# Changing a minibinder against the MafB alternative C terminus

How can two helices cover a surface where greasy side chains lie among charged ones? This site on the bacterial MafB alternative C terminus mixes aliphatic and aromatic residues with aspartates and arginines. Burying the first kind is generally favorable, while taking water from the second costs energy unless a polar partner replaces it.

Target sequence: MCEFKDIIRNVPYFEGYDENSFIGKWYDDGVWDDEEYWKLENDLIEVRKKYPYPMDIPRYVVIGIGTIIDFLMVPNWKLFEIKASPWLPDSVGIHERYERFTTMLRYIFTEKDIVNVRFDYYNKK

Starting binder, 67 residues: MRRRDRYRRFEGRLRDLERALPKLRKLLREYASGNGRVTYSAVRRRFSEFLSEADEFLRDFKELLRE

This is the structural model for those sequences.
Amino acid sequence: MCEFKDIIRNVPYFEGYDENSFIGKWYDDGVWDDEEYWKLENDLIEVRKKYPYPMDIPRYVVIGIGTIIDFLMVPNWKLFEIKASPWLPDSVGIHERYERFTTMLRYIFTEKDIVNVRFDYYNKK
Amino acid sequence: MRRRDRYRRFEGRLRDLERALPKLRKLLREYASGNGRVTYSAVRRRFSEFLSEADEFLRDFKELLRE
């Protein structure tokens, strides 16, 4: 079974890359799609659960996350759209979304525990 | 702060971030080769350094987006 499918789908150059993934929509169309982001975030959380700090994370996962960073962290500040989840208020903008993503990276790659981080918004449960 | 000054600061941070990304990418390529020359600890440290740059970028990005 392929592990972390929602990370793999977001990695250009991986065989499992999906142009309709979060990164596919961001890179090709300049659209931050919340529904695709939630799928990616769920797998990021699962990586930390399966490989708790300071345990080594499998190489393909590290390379995948690094590639996602490379495609995401140079935002198209001029031509972006947000396809927001319907329960999120308009006050949750692009900055809050990027900040949430970098918080997930800290959760994965440092000893920081997510219980010490408060988000203003959550995925619908 | 004036809108023009916010743009200039944002552009400077964007360039800093664009310089940091190749460094992360290069380390990750060497790590991916599997030859043992780059340890996971070194990768983790580079991510931490990159995240510090990302924090500075996001602060100025937030200022750019204020009305």

All structures and binding outcomes here are computed, and none comes from an experiment. Each step changes the parent, the best design so far. Target residues are labelled as such; all others belong to the binder.

## Step 1: F10->M, E18->Q, K62->Y

F10, E18 and K62 rest against target W77, V74 and H95, respectively. Are these changes a help, a hindrance, or neither?

Result: A predicted hindrance. Y62 gains a hydrogen bond to target E96, but M10 has no lasting contact and Q18 only grazes target P75. Lost packing, also at L21 and F61, may outweigh the new bond.

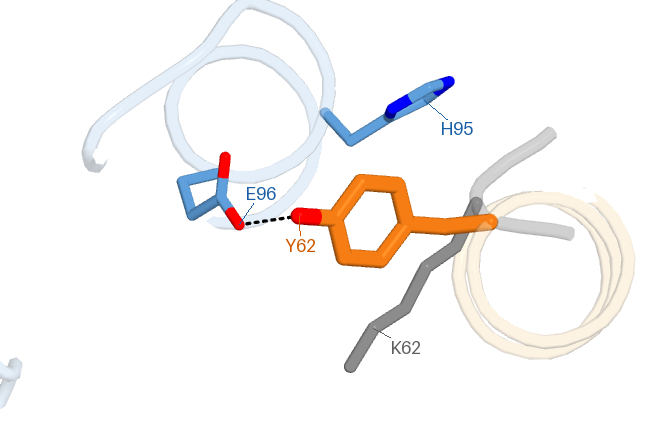
K62->Y beside target H95 and E96, with the old side chain gray, the new one orange and target residues blue. Throughout, dashed lines are the polar contacts of just the one model drawn; the discussion ignores those that don't recur across predictions.

## Step 2: F61->Y

F61, in the second helix, lies against target W77 and I94. Does adding a hydroxyl weaken binding?

Result: No, predicted binding strengthens, and this becomes the parent. Y61 keeps both contacts, reaches target H95 and hydrogen-bonds to the backbone of target W77. The hydroxyl plausibly secures the ring, though new contacts from L14 and E18 to target P75 may contribute.

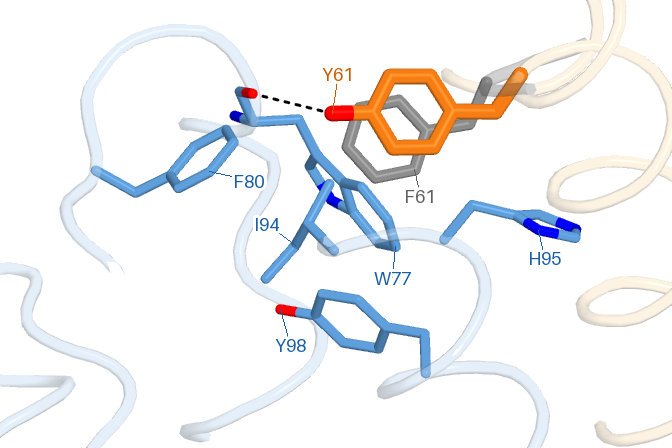
F61->Y among target W77, F80, I94, H95 and Y98.

## Step 3: R25->S

R25, in the first helix, forms a salt bridge with target D70. Would serine bind more weakly or more strongly?

Result: More weakly, the prediction says. S25 hardly reaches target D70, and probably offers too little to replace the charge pair.

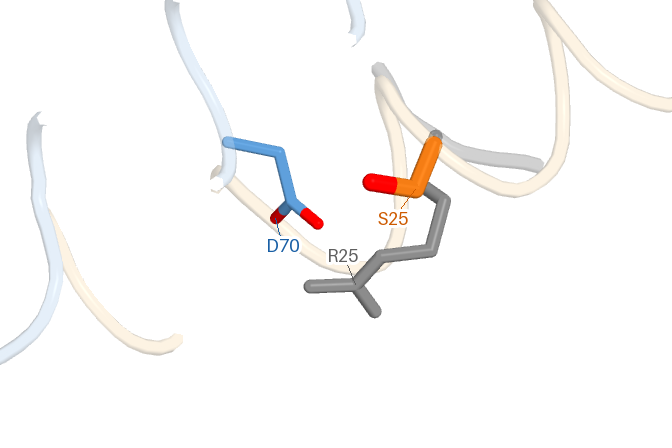
R25->S beside target D70.

## Step 4: L28->K, R44->Q, L58->Y

L28 touches target G66, R44 meets target Y53 and F109, and L58 contacts target W77, H95 and Y98. What happens to binding?

Result: Predicted binding becomes much weaker, with no reliable placement of the binder. Burying lysine's charge or crowding in tyrosine could be responsible.

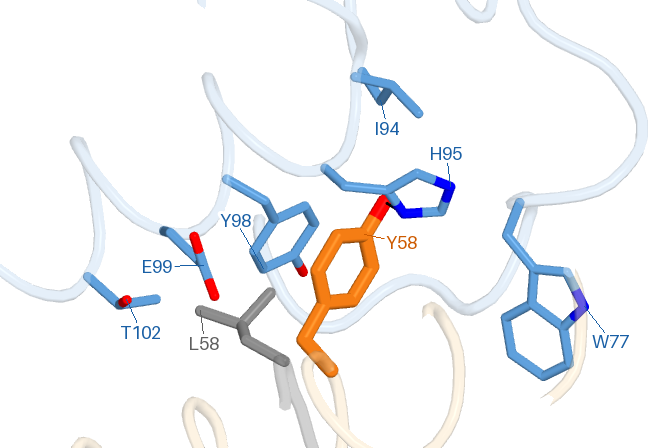
L58->Y near target W77, H95, Y98 and E99.

## Step 5: L14->F, L17->R, F50->I

L14 touches target P75, L17 grazes target M73, and F50 covers target I69 and M73. Do these changes help, hinder, or neither?

Result: They hinder predicted binding. F14 keeps its partner and R17 settles against target M73, but I50 scarcely reaches either of its partners. Losing the ring may leave that nonpolar patch poorly covered.

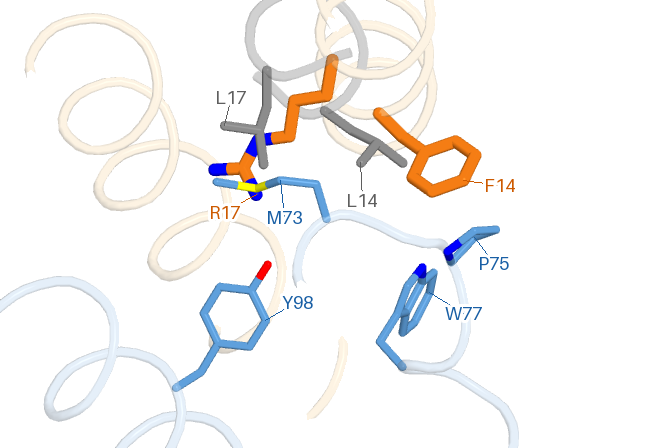
L14->F and L17->R near target M73, P75, W77 and Y98.

## Step 6: K62->H

K62 leans on target H95. Does histidine make a weaker binder?

Result: Yes, weaker in the model. H62 adds a hydrogen bond to target H95, while E18 leaves target P75. These contacts do not clearly explain the decline.

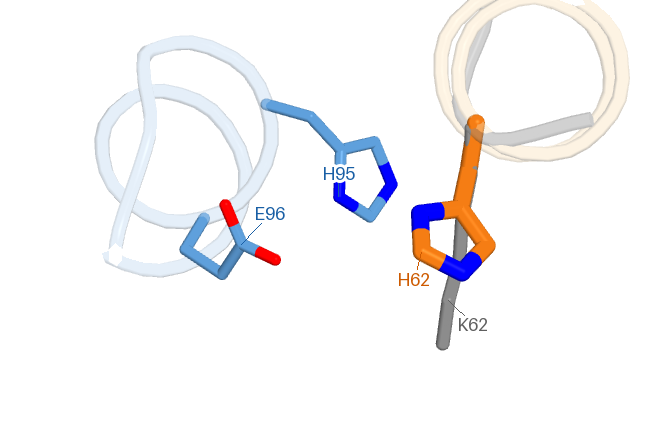
K62->H beside target H95 and E96.

## Step 7: L21->F, D55->Y, Y61->I

L21 touches target M73, D55 pairs with target R106, and Y61 bonds to the backbone of target W77. Would this variant bind more weakly or more strongly?

Result: Much more weakly, by prediction, and its position is uncertain. Removing both a charge partner and the tyrosine is a plausible cause.

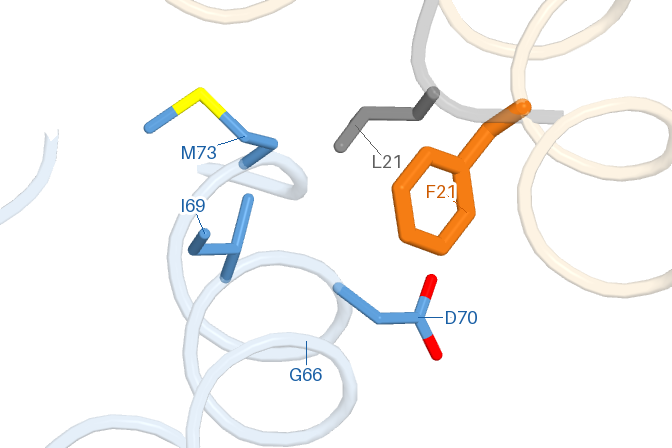
L21->F near target G66, I69, D70 and M73.

## Step 8: R25->Q, Y40->R, D55->A

R25 and D55 form salt bridges with target D70 and R106, while Y40 covers target D56, I57 and V62. What follows for binding?

Result: Computed binding falls sharply, and no dependable complex emerges. Neither glutamine nor alanine can preserve a salt bridge, which may explain the loss.

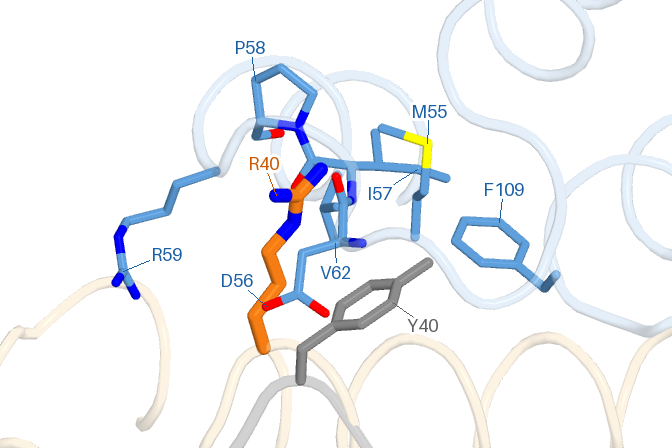
Y40->R, overlaid on the parent's pose, near target D56, I57, R59 and V62.

## Step 9: Y31->F, F50->V, L65->N

Y31 contacts target R59 and V62, F50 covers target I69 and M73, and L65 brushes target H95. What is the verdict: help, hindrance, or neither?

Result: A large predicted hindrance, leaving the binding geometry unresolved. Y31 bonds to target R59 through its own backbone, so reduced nonpolar bulk at 50 and 65 may matter more than the missing hydroxyl.

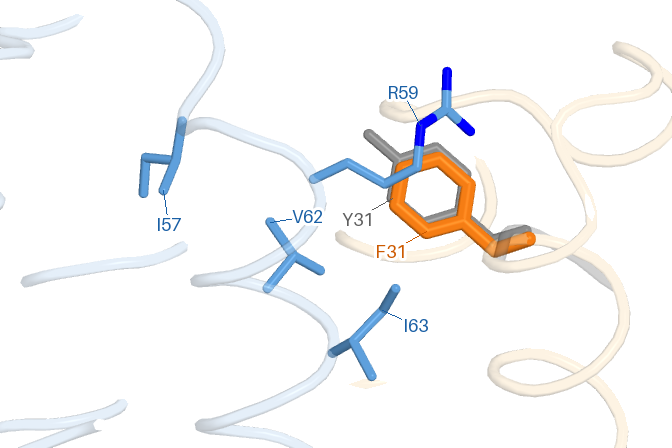
Y31->F among target I57, R59, V62 and I63.

## Step 10: L17->Y, R25->L, A32->R, Y61->F

L17 grazes target M73, R25 pairs with target D70, A32 touches target I63, and Y61 bonds to target W77. Do these changes weaken binding?

Result: No, predicted binding is about unchanged, and the parent stays. L25 and F61 keep packing but lose their polar bonds, R32 still touches target I63, and Y17 hydrogen-bonds to the backbone of target M73. Gains and losses may cancel.

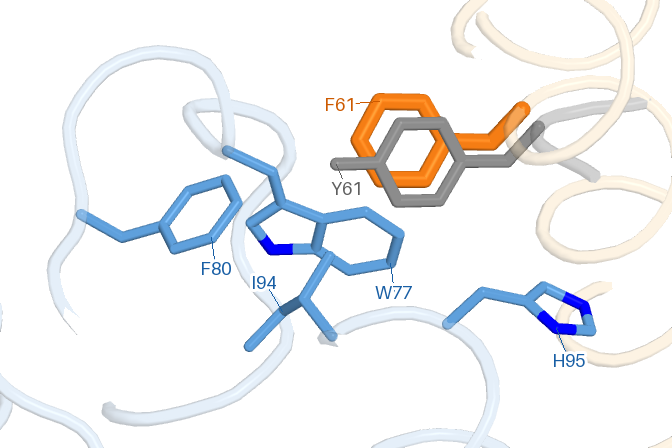
Y61->F among target W77, F80, I94 and H95.

## Step 11: A32->V, R44->K, L51->A, L58->I

A32 meets target I63, and R44 meets target Y53 and F109. L51 nestles among target T102, L105 and R106, and L58 among target W77, H95 and Y98. Would binding be weaker or stronger?

Result: Far weaker, as modelled, with no trustworthy arrangement. Shortening one leucine and reshaping the other could spoil the second helix's fit, although no change is isolated.

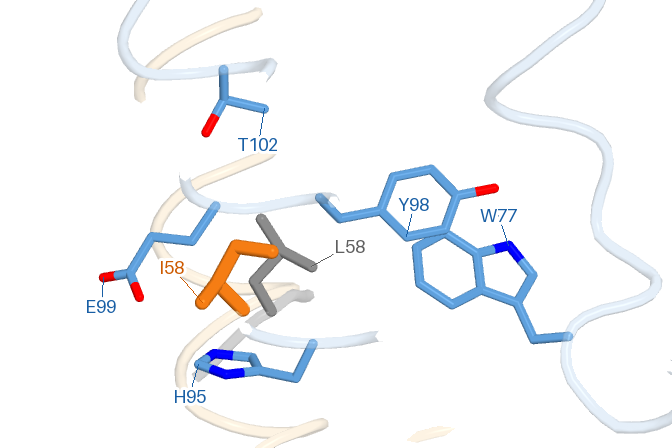
L58->I, overlaid on the parent's pose, near target W77, H95 and Y98.

## Step 12: E18->H

E18, in the first helix, rests on target P75. What consequence does histidine have?

Result: Predicted binding becomes weaker. H18 touches the same proline, so the contacts offer no explanation.

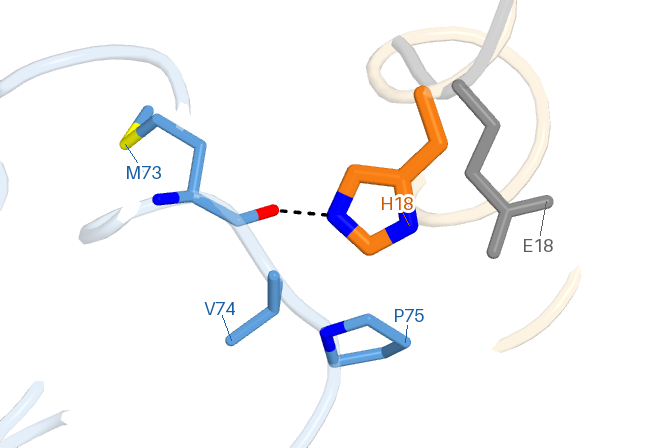
E18->H beside target M73, V74 and P75.

## Step 13: R25->E, A32->L, L51->M, D55->L

R25 and D55 pair with target D70 and R106. A32 touches target I63, and L51 contacts target T102, L105 and R106. Is this set a help, a hindrance, or neither?

Result: A severe predicted hindrance, with no convincing docked structure. E25 would likely repel target D70, and L55 cannot balance the charge of target R106.

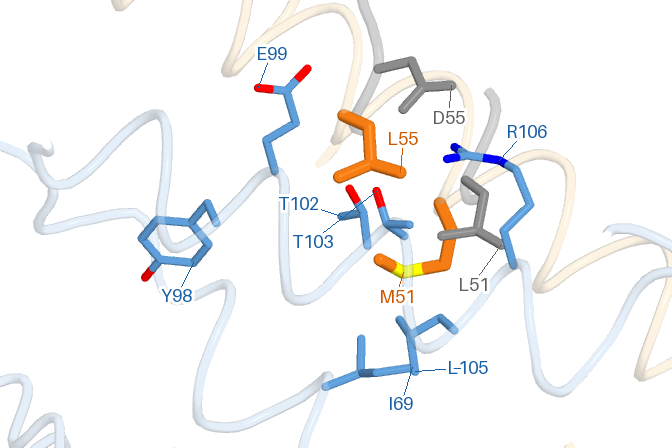
L51->M and D55->L, overlaid on the parent's pose, near target T102, L105 and R106.

## Step 14: E18->L, L21->M, R44->K, Y61->K

E18 and L21 touch target P75 and M73. R44 meets target Y53 and F109, and Y61 lies against target W77, I94 and H95. Does binding weaken?

Result: Yes, greatly, in a prediction that cannot place the binder securely. Lysine lacks the flat groups of arginine and tyrosine, which may suit these aromatic neighbors.

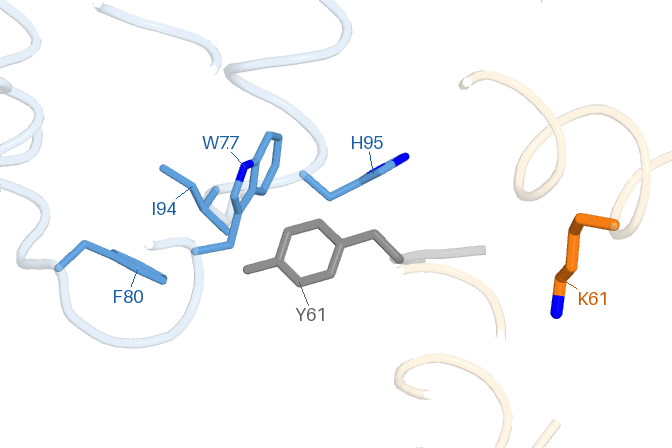
Y61->K, overlaid on the parent's pose, near target W77, F80, I94 and H95.

## Step 15: L21->H, S33->A, Y40->P, D55->E

L21 touches target M73, and S33 has no regular partner. Y40 covers target D56, I57 and V62, while D55 pairs with target R106. Would this variant bind more weakly or more strongly?

Result: More strongly, by prediction, and all four changes carry forward. H21 adds a hydrogen bond to target D70, E55 keeps the salt bridge, P40 touches only target D56, and A33 remains free. R44 and S48 gain hydrogen bonds to the target's I108 backbone and R106, respectively. The added bonds may outweigh packing lost at L14, E18 and L24, but no single change earns the credit.

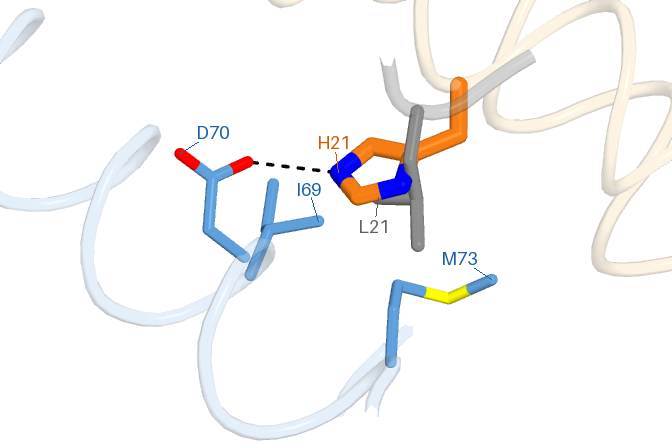
L21->H beside target I69, D70 and M73.

## Step 16: L28->V, Y31->V, R44->I, F50->I

L28 touches target I63, Y31 meets target R59 and V62, and F50 covers target I69. R44 now bonds to the backbone of target M55, I108 and F109. How does binding respond?

Result: Predicted binding becomes much weaker, and the binder shifts. All four new residues find packing, but the hydrogen bonds from 31, 44, 48 and 58 disappear. Nonpolar contact apparently cannot replace that network.

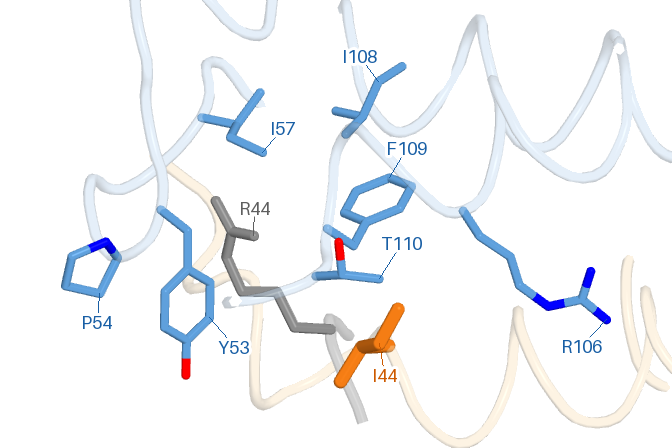
R44->I near target Y53, P54, I108 and F109.

## Step 17: E18->H, K26->D, E67->H

E18 and K26 in the first helix, and E67 at the chain's end, make no persistent target contact. Do these changes help, hinder, or neither?

Result: They help predicted binding and are kept. H18 merely brushes target M73 and the others stay clear, so contacts leave the gain unexplained. E18->H alone lowers predicted binding in step 12, but here both the parent and the accompanying changes differ.

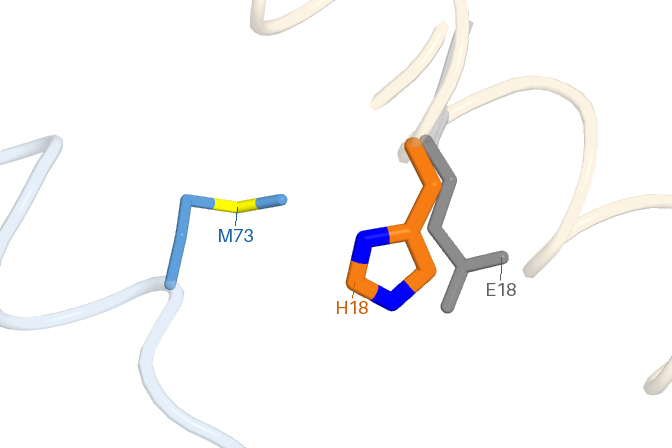
E18->H beside target M73.

## Step 18: L28->Q, F47->E, S48->A, F57->P

L28 skims target V62, I63 and G66, and F47 covers target V62, I69 and F109. S48 bonds to target R106, and F57 touches target W77. Is the variant a weaker binder?

Result: Yes, far weaker as computed, with no credible bound position. Glutamate would put charge into a greasy patch, and proline probably disrupts the second helix.

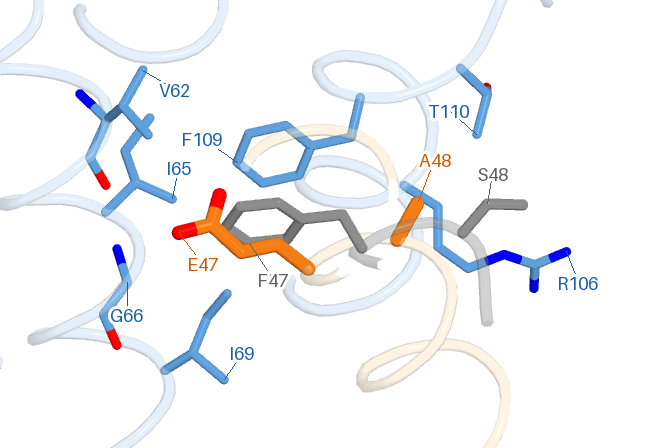
F47->E and S48->A near target V62, I69, R106 and F109.

## What this target wants

The best design comes from step 17 and is predicted to bind far better than the start. It carries E18->H, L21->H, K26->D, S33->A, Y40->P, D55->E, F61->Y and E67->H.

Final sequence: MRRRDRYRRFEGRLRDLHRAHPKLRDLLREYAAGNGRVTPSAVRRRFSEFLSEAEEFLRDYKELLRH

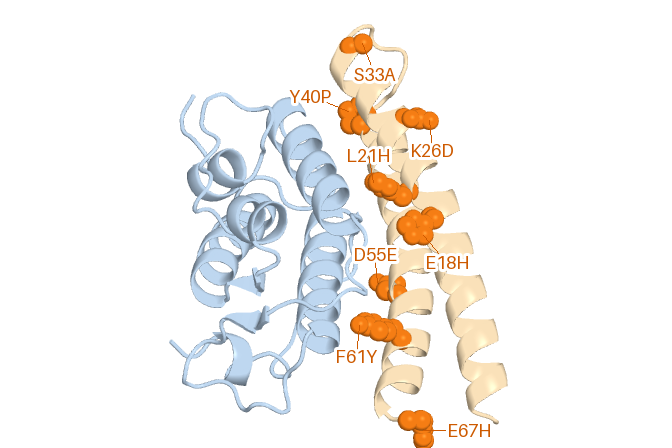
The final complex, with the target pale blue, the binder pale orange and side chains that differ from the start as orange spheres.

The predictions favor a bulky nonpolar face on the second helix: F47 and F50 over target I69, L51 against target L105, and L58 against target Y98. Aromatic rings at 57 and 61 meet target W77, and Y31 covers target R59 and V62. Tyrosine at 61 is the only improvement shown in isolation, although its hydrogen bond is absent from the final model.

Around that face, the predictions favor matched polar partners: arginine at 44 for the target backbone, an acid at 55 with serines at 48 and 52 for target R106, and histidine at 21 for target D70. Position 25 appears to need enough length to reach that aspartate, where R25 ends up packing without its original salt bridge.

The predictions argue against shrinking or charging the nonpolar face, replacing R44, removing the acid at 55, or placing proline mid-helix. Most of this evidence comes from grouped changes, so each position's share remains an inference.